User: What is the target, and where does the binder sit on it?

Expert: It is an acyl-CoA thioesterase from Bacteroidales, possibly just one domain. The site takes in strands, neighbouring loops and part of a helix. All structures and binding outcomes here are computed, not measured.

User: Here is the target sequence: MATTDLKVNELKDFIKIKVRFSEVDSIRVVWHGSYVAYLEDGREAFGRRYGLGYNDMFKAGLTAPIVDVSIQYKSPATVDDILVLETRYVPSRGAKLVFDYLLYKLENRDLSDEEAFSPKEDTHKLILTARTTQLWMTGSELEISTPKFFQDWKDKYGFGVKK

And the starting design, an 88-residue minibinder: SEEEEFERVFEEIYRDTVRLLRRGAPSELSDEEIRELAYEQAEKQLKRWKENGGVVFGQEILAQYVRMVVSGEMSPKSLVKIVRFLVN

The two are predicted to dock like this:
């Protein structure tokens, strides 16, 4: 292509995870509950980077409980594996917060952070893909409309509805 | 057989969902509404079970929200709204 591919606004973050002995089952593979915890770590890191973390929500009087988790397992991981988790915000309609995840195993443990956070087929093995959905709550009540905090956040990063 | 296992998993999710909804939203849902939602939930979660290699997260999520209702952290009406989202 002669011109630069223009991507729709993409907001994502990467973290490294070293698989610990406590995170694997007796047959040497990561326990499925550990993967859910990795997704939470990814959301937390994303939130700290982009101002959409638990503290940011709490200051706005909001919580955002998980209501759906979908995971497609591709390959197992085991103790001492170095994983890279990509967490990406998914623009969506309505009062919901959606993230996509790609989890990779590094085939080369000596990759720099810059290399690790630029996934390639020859250095990164896909372990799973996932999606989480959160809804918004004020106190004990579900918000049926997009909270102002979240709309402002979307506007800030270019995900707002164009006039 | 594989089909018999699918039927058993469906029934387990169905019965668990009925139990959870009766605990969390007894005044918000009729018995008929509970059965309809439990059927839809079981269909969806069985599909996820097949996709996730025998692992289902939806029942754990639902159980957590019922605990939140019992503790007063979530209203029963909000639980119903979440369940309808979950099965959609």
């Amino acid at each position: 292509m002669a011109t630069t591919d223009l991507k729709v606004n993409e907001l994502k973050d990467f973290i490294k995870i070293k698989v610990r002995f406590s995170e694997v089952d007796s047959i040497r593979v990561v326990w499925h509950g550990s993967y859910v915890a990795y997704l939470e770590d990814g959301r937390e890191a994303f939130g700290r980077r982009y101002g959409l973390g638990y503290n940011d929500m709490f200051k706005a009087g909001l919580t955002a409980p998980i209501v759906d988790v979908s995971i497609q397992y591709k390959s197992p991981a085991t103790v001492d594996d170095i994983l890279v988790l990509e967490t990406r915000y998914v623009p969506s309609r309505g009062a919901k917060l959606v993230f996509d995840y790609l989890l990779y195993k590094l085939e080369n443990r000596d990759l720099s952070d810059e290399e690790a956070f630029s996934p390639k087929e020859d250095t990164h093995k896909l372990i799973l893909t996932a999606r989480t959905t959160q809804l918004w709550m004020t106190g004990s009540e579900l918000e049926i409309s997009t909270p102002k905090f979240f709309q402002d956040w979307k506007d800030k990063y270019g995900f707002g509805v164009k006039k | 057989s594989e089909e018999e296992e699918f039927e058993r998993v469906f029934e387990e999710i169905y019965r668990d969902t009925v139990r959870l909804l009766r605990r969390g939203a007894p005044s918000e849902l009729s018995d008929e509404e509970i059965r309809e939602l439990a059927y839809e939930q079981a269909e969806k979660q069985l599909k996820r079970w097949k996709e996730n290699g025998g692992v289902v997260f939806g029942q754990e999520i639902l159980a957590q929200y019922v605990r939140m209702v019992v503790s007063g952290e979530m209203s029963p009406k909000s639980l119903v709204k979440i369940v309808r989202f979950l099965v959609n």

Each step makes one swap in the parent sequence, the best design so far. How does arginine in place of Glu40 affect binding?

Expert: Predicted binding is essentially unaffected. Position 40, in the binder's second helix, makes no lasting target contact with either charge, so the glutamate stays.

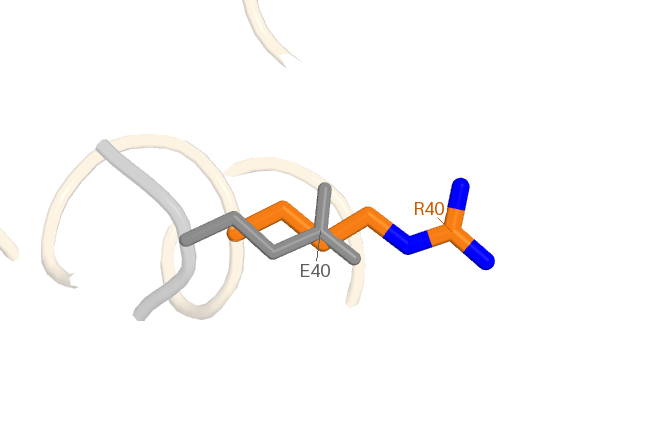
Arginine in place of Glu40, with the old side chain gray and the new one orange; target residues, blue in these close-ups, are too distant to appear. These views use one predicted model apiece and draw its polar contacts as dashes; the text counts only contacts that most of the models share.

User: Is glutamate in place of Arg35 a neutral change?

Expert: Yes, it is predicted to be neutral, and is not kept. This opposite charge reversal lies in the same helix, and again neither side chain engages the target.

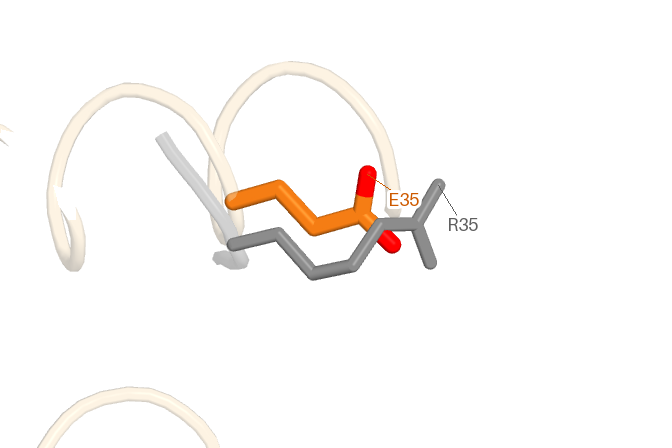
Glutamate in place of Arg35, with no target residue near enough to draw.

User: Does aspartate in place of Ser78 make the binder less effective?

Expert: Yes, far less, by prediction. Ser78, in the binder's fourth helix, hydrogen-bonds to the target's Glu141 and the backbone of Ser140 and Leu142. With aspartate, no reliable binding arrangement emerges. A larger, negative group probably fits poorly against this loop and its glutamate.

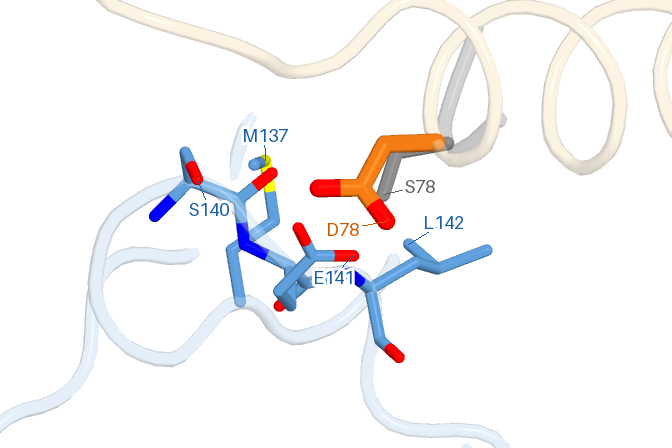
Aspartate in place of Ser78, overlaid on the parent's pose beside target Met137, Ser140, Glu141 and Leu142.

User: Would a variant with isoleucine in place of Asn52 beat the parent sequence?

Expert: Probably not; it is predicted to fall short. Asn52, in the second helix, only grazes target Ile71, Gln72 and Tyr73. Isoleucine's backbone bonds to Gln72, and binder Val55 and Phe57 gain backbone bonds to the same strand, while binder Arg48 loses its bond to target Val69. These mixed changes do not readily explain the decline.

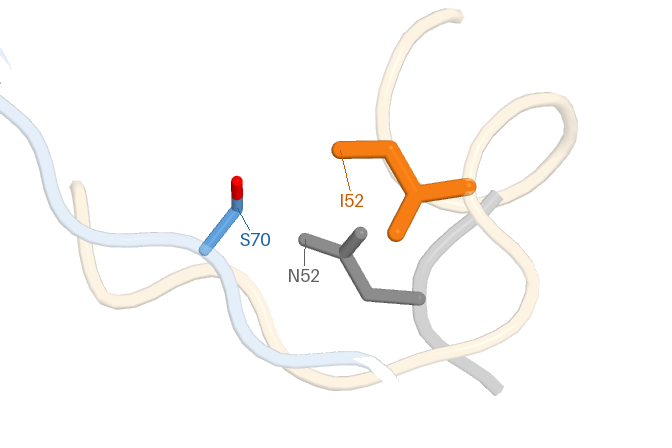
Isoleucine in place of Asn52 near target Ser70, with the old binder overlaid on the new pose.

User: What does glutamate in place of the binder's Tyr65 do to binding?

Expert: Predicted binding improves, and this becomes the parent sequence. The tyrosine, in the third helix, rests against target Pro65 and Val67 and hydrogen-bonds to the backbone of Ile66, whereas glutamate only brushes Ile66 and Val67. Elsewhere, binder Asn52 gains a bond to the backbone of target Ile71, and binder Val55 and Leu86 meet target Tyr73 and Asp68, respectively. Removing the ring may let the rest of the binder settle better.

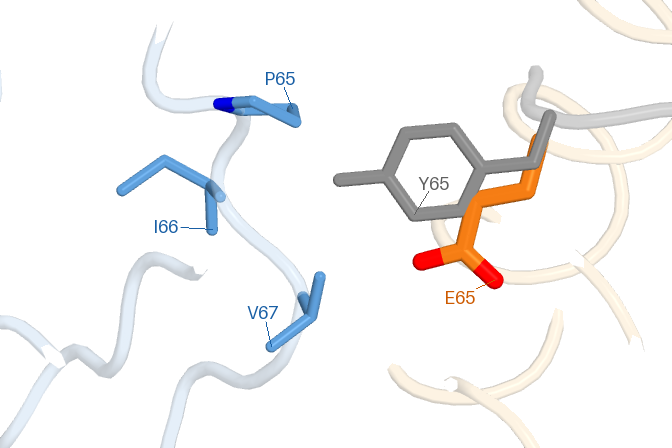
Glutamate in place of Tyr65, beside target Pro65, Ile66 and Val67.

User: Is asparagine in place of Ser78 neutral?

Expert: No, it is predicted to be highly detrimental. Serine bonds to the target's Ser140–Leu142 loop and nestles against Leu142, while asparagine leaves no trustworthy pose. Since asparagine is uncharged, charge alone cannot account for both swaps here. The position likely has room only for something small.

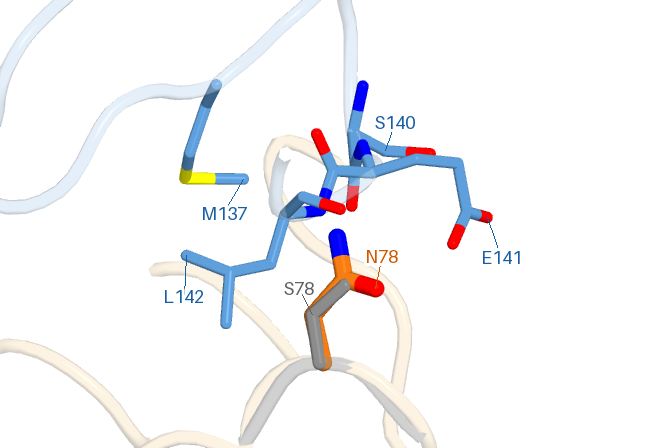
Asparagine in place of Ser78, overlaid on the parent's pose beside target Met137, Ser140, Glu141 and Leu142.

User: Does leucine in place of Ser75 weaken the binder?

Expert: Yes, the predicted loss is large. Ser75, in the loop before the fourth helix, pairs backbone to backbone with target Ser140 and also hydrogen-bonds to Glu141. The leucine variant cannot be placed with confidence, plausibly because it brings hydrophobic bulk and no hydroxyl to a polar spot.

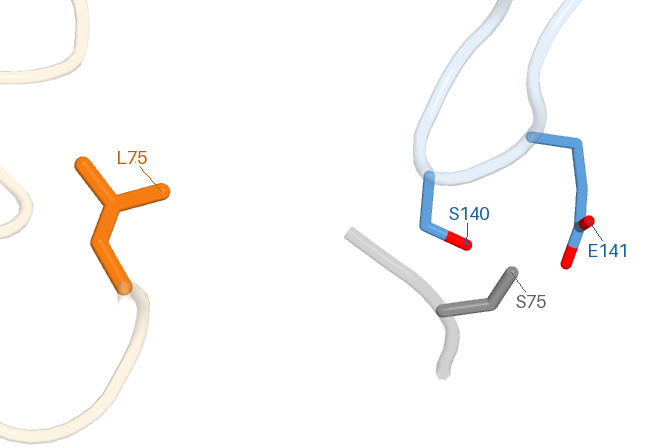
Leucine in place of Ser75, overlaid on the parent's pose beside target Ser140 and Glu141.

User: If built, would asparagine in place of Phe85 outdo the parent sequence?

Expert: Probably not; weaker binding is expected. From the fourth helix, Phe85 covers target Val67, Lys96, Thr133 and Leu135. Asparagine keeps none of these contacts, and is presumably too short and polar to bury that largely nonpolar patch.

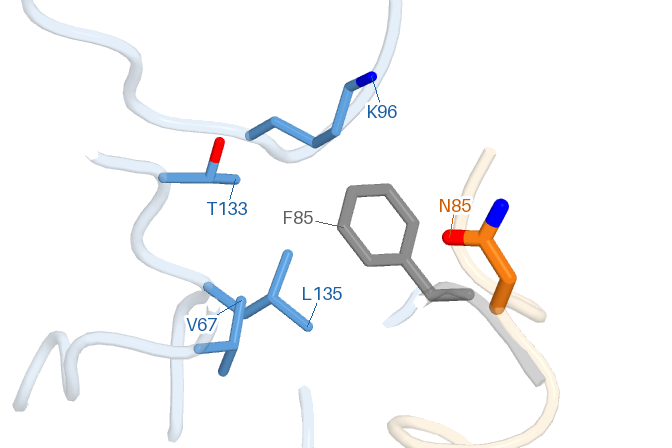
Asparagine in place of Phe85, beside target Val67, Lys96, Thr133 and Leu135.

User: How does binding respond to glutamine in place of Glu51?

Expert: It stays about level in the prediction, so the swap is dropped. Glu51, in the second helix, just skims target Gln72, and glutamine makes no steady contact. There seems little to lose by removing the charge.

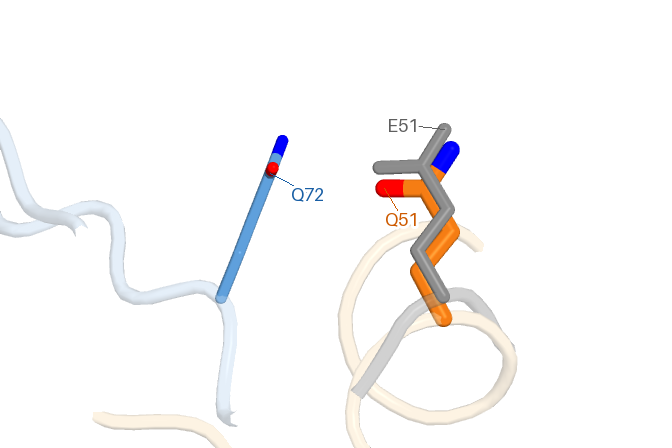
Glutamine in place of Glu51, near target Gln72.

User: Is alanine in place of Gly72 a neutral swap?

Expert: No, it is computed to be severely detrimental, with no dependable pose. The binder's Gly72 has only slight contact with target Ser140, so lost contacts do not explain this. Glycine can adopt backbone angles unfavourable for alanine, and may shape the loop that presents Ser75.

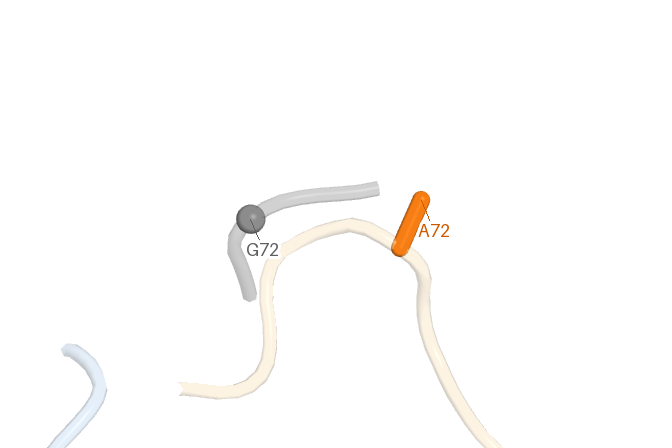
Alanine in place of Gly72, overlaid on the parent's pose, with no target residue near enough to draw.

User: Does glycine in place of Ser75 make the binder less effective?

Expert: Yes, much less in the model. The backbone pairing with target Ser140 survives, but serine's other bonds to Ser140 and Glu141 vanish, and binder Ser78 also loses Glu141. Since glycine adds no bulk, the missing hydroxyl is a likely cause shared with leucine.

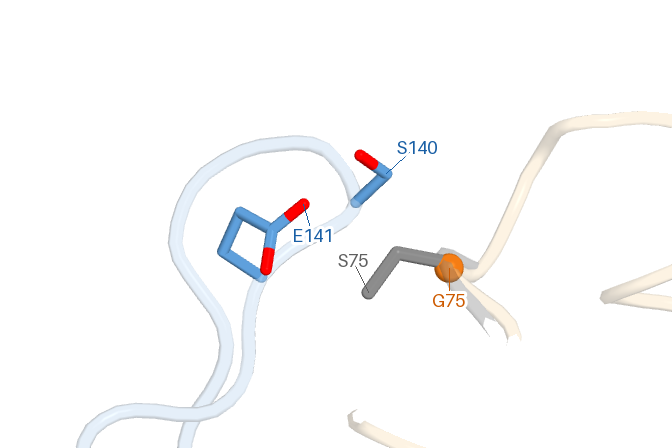
Glycine in place of Ser75, beside target Ser140 and Glu141.

User: Would phenylalanine in place of Lys44 beat the parent sequence?

Expert: Most likely, yes. It is predicted to bind better and is carried forward alongside Glu65. Either side chain, in the second helix, only brushes target Asp68. Binder Arg48 now leans on target Ser70 but loses its bond to Val69's backbone, while binder Val55 and Phe57 lose touch with target Tyr73 and His32, respectively. The contacts leave the gain unexplained.

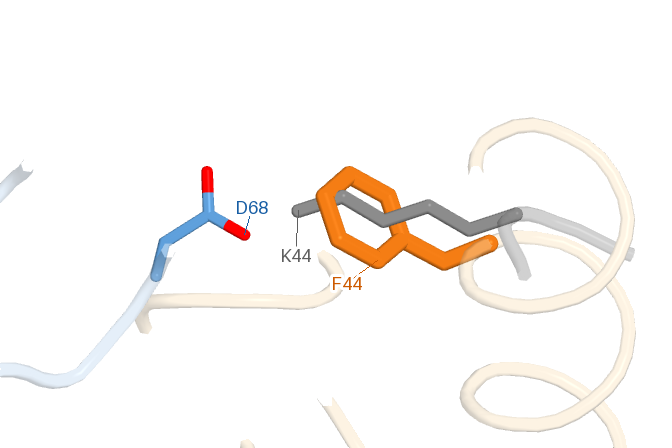
Phenylalanine in place of Lys44, near target Asp68.

User: How is binding affected by lysine in place of Ser75?

Expert: Predicted binding drops sharply. Lysine keeps the backbone pairing with target Ser140 and forms a salt bridge with Glu141, but the binder shifts. Its Ser78 loses the bond to Glu141 and its close fit against Leu142, and its Ile61 trades target Asp68 for Ile66. A complementary charge apparently cannot replace serine's compact hydrogen bonding.

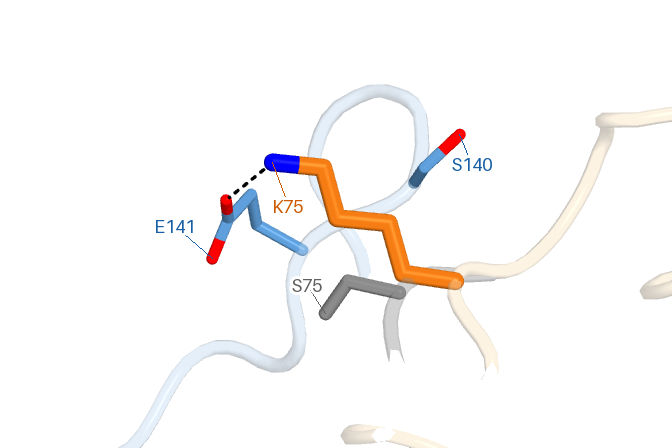
Lysine in place of Ser75, beside target Ser140 and Glu141.

User: Is glutamate in place of Asp31 neutral?

Expert: Yes, by prediction, so the aspartate remains. Neither acid engages the target from this part of the second helix. Binder Ile61 picks up contact with target Ile66, to no evident benefit.

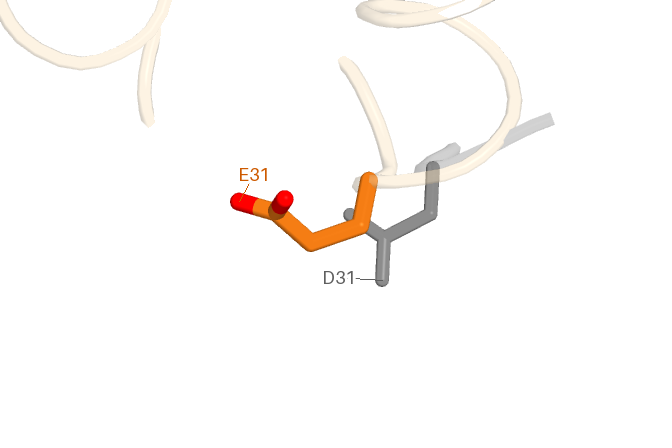
Glutamate in place of Asp31, with no target residue near enough to draw.

User: Does valine in place of Arg48 weaken the binder?

Expert: Yes, it is expected to. Arg48 reaches from the second helix to form a salt bridge with target Asp68 and lie against Ser70. Short, uncharged valine does neither. New contacts from binder Val55 to target Tyr73 and binder Ile61 to target Val69 apparently fail to compensate.

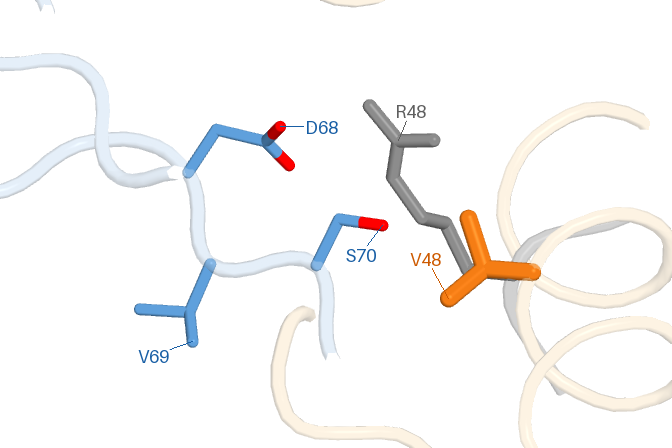
Valine in place of Arg48, beside target Asp68, Val69 and Ser70.

User: Would serine in place of Glu51 outperform the parent sequence?

Expert: Probably not; they are predicted to be even, and the glutamate stays. It lightly touches target Ser70, Ile71 and Gln72, whereas serine hydrogen-bonds to Gln72. Such bonds at the interface's edge may be worth little more than bonds to water.

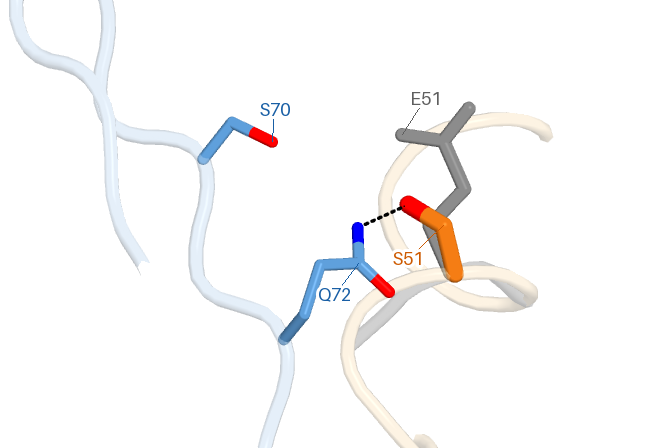
Serine in place of Glu51, beside target Ser70 and Gln72.

User: With Phe44 and Glu65 present, what does aspartate in place of Ser78 do?

Expert: Predicted binding again falls steeply. Serine's bonds to the target's Ser140–Leu142 loop give way to no credible pose. Improvements elsewhere do not seem to make room for a larger side chain here.

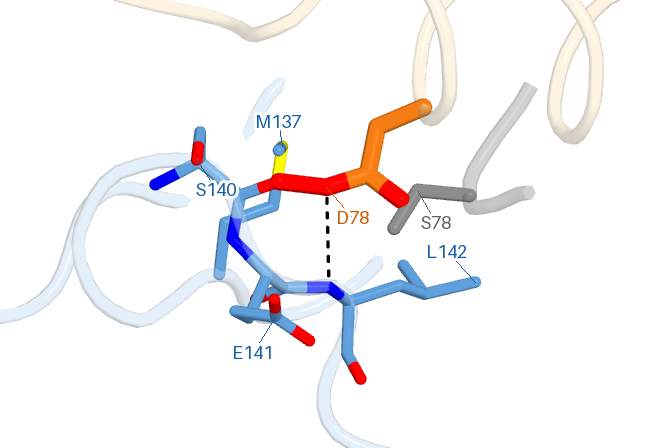
Aspartate in place of Ser78, overlaid on the current parent's pose beside target Met137, Ser140, Glu141 and Leu142.

User: Is aspartate in place of Glu73 a neutral change?

Expert: Yes, neutral as modelled, and it is not adopted. From the binder's loop, both acids only graze target Met137, Gly139 and Ser140, so length appears to matter little.

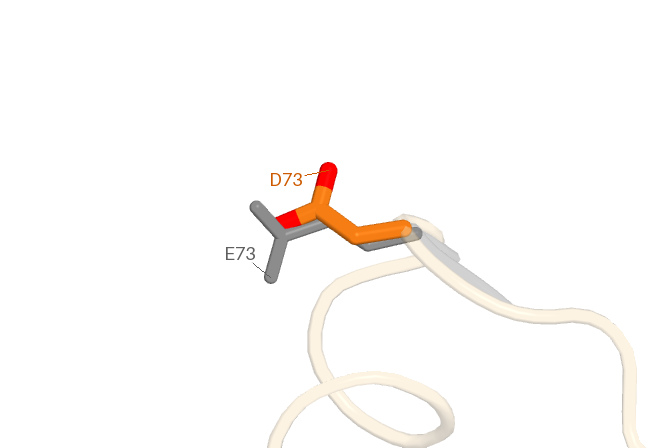
Aspartate in place of Glu73, with no target residue near enough to draw.

User: Which design comes out best?

Expert: The one with phenylalanine in place of Lys44 and glutamate in place of Tyr65. It is predicted to bind far better than the start, with a confidently modelled interface.

Its sequence is: SEEEEFERVFEEIYRDTVRLLRRGAPSELSDEEIRELAYEQAEFQLKRWKENGGVVFGQEILAQEVRMVVSGEMSPKSLVKIVRFLVN

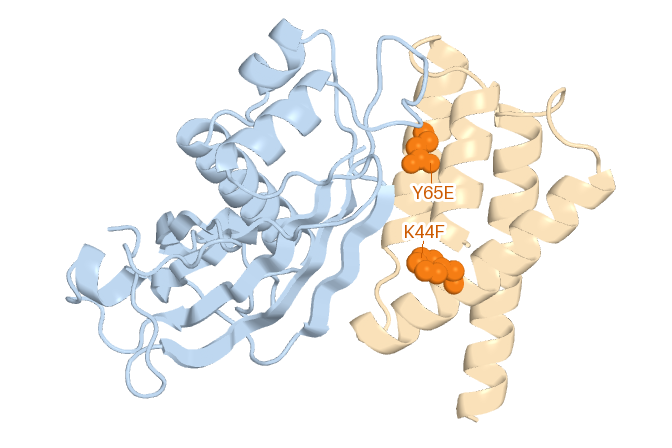
The whole final complex, with the target pale blue, the binder pale orange and the changed side chains as orange spheres.

User: So what does this target want from a binder?

Expert: At the target's Ser140–Leu142 loop, the predictions favor small hydroxyl side chains, the binder's Ser75 and Ser78, with Gly72 just before them. They also favor a long, positive side chain at binder position 48 for target Asp68, and a large hydrophobic one at 85 over target Lys96, Thr133 and Leu135. Asparagine is preferred to isoleucine at 52, where it bonds to the backbone of target Ile71.

Binder Val55, Phe57, Ile61, Met74 and Ile82 add nonpolar contact with target residues including His32, Val36, Val67, Val69 and Met137, though they go untested. Phe44 and Glu65 are favored despite little direct contact, while binder positions 31, 35, 40, 51 and 73 tolerate the swaps tried. Above all, the predictions argue against replacing either serine or the glycine, even to gain a salt bridge, and against stripping away Arg48's charge or Phe85's ring.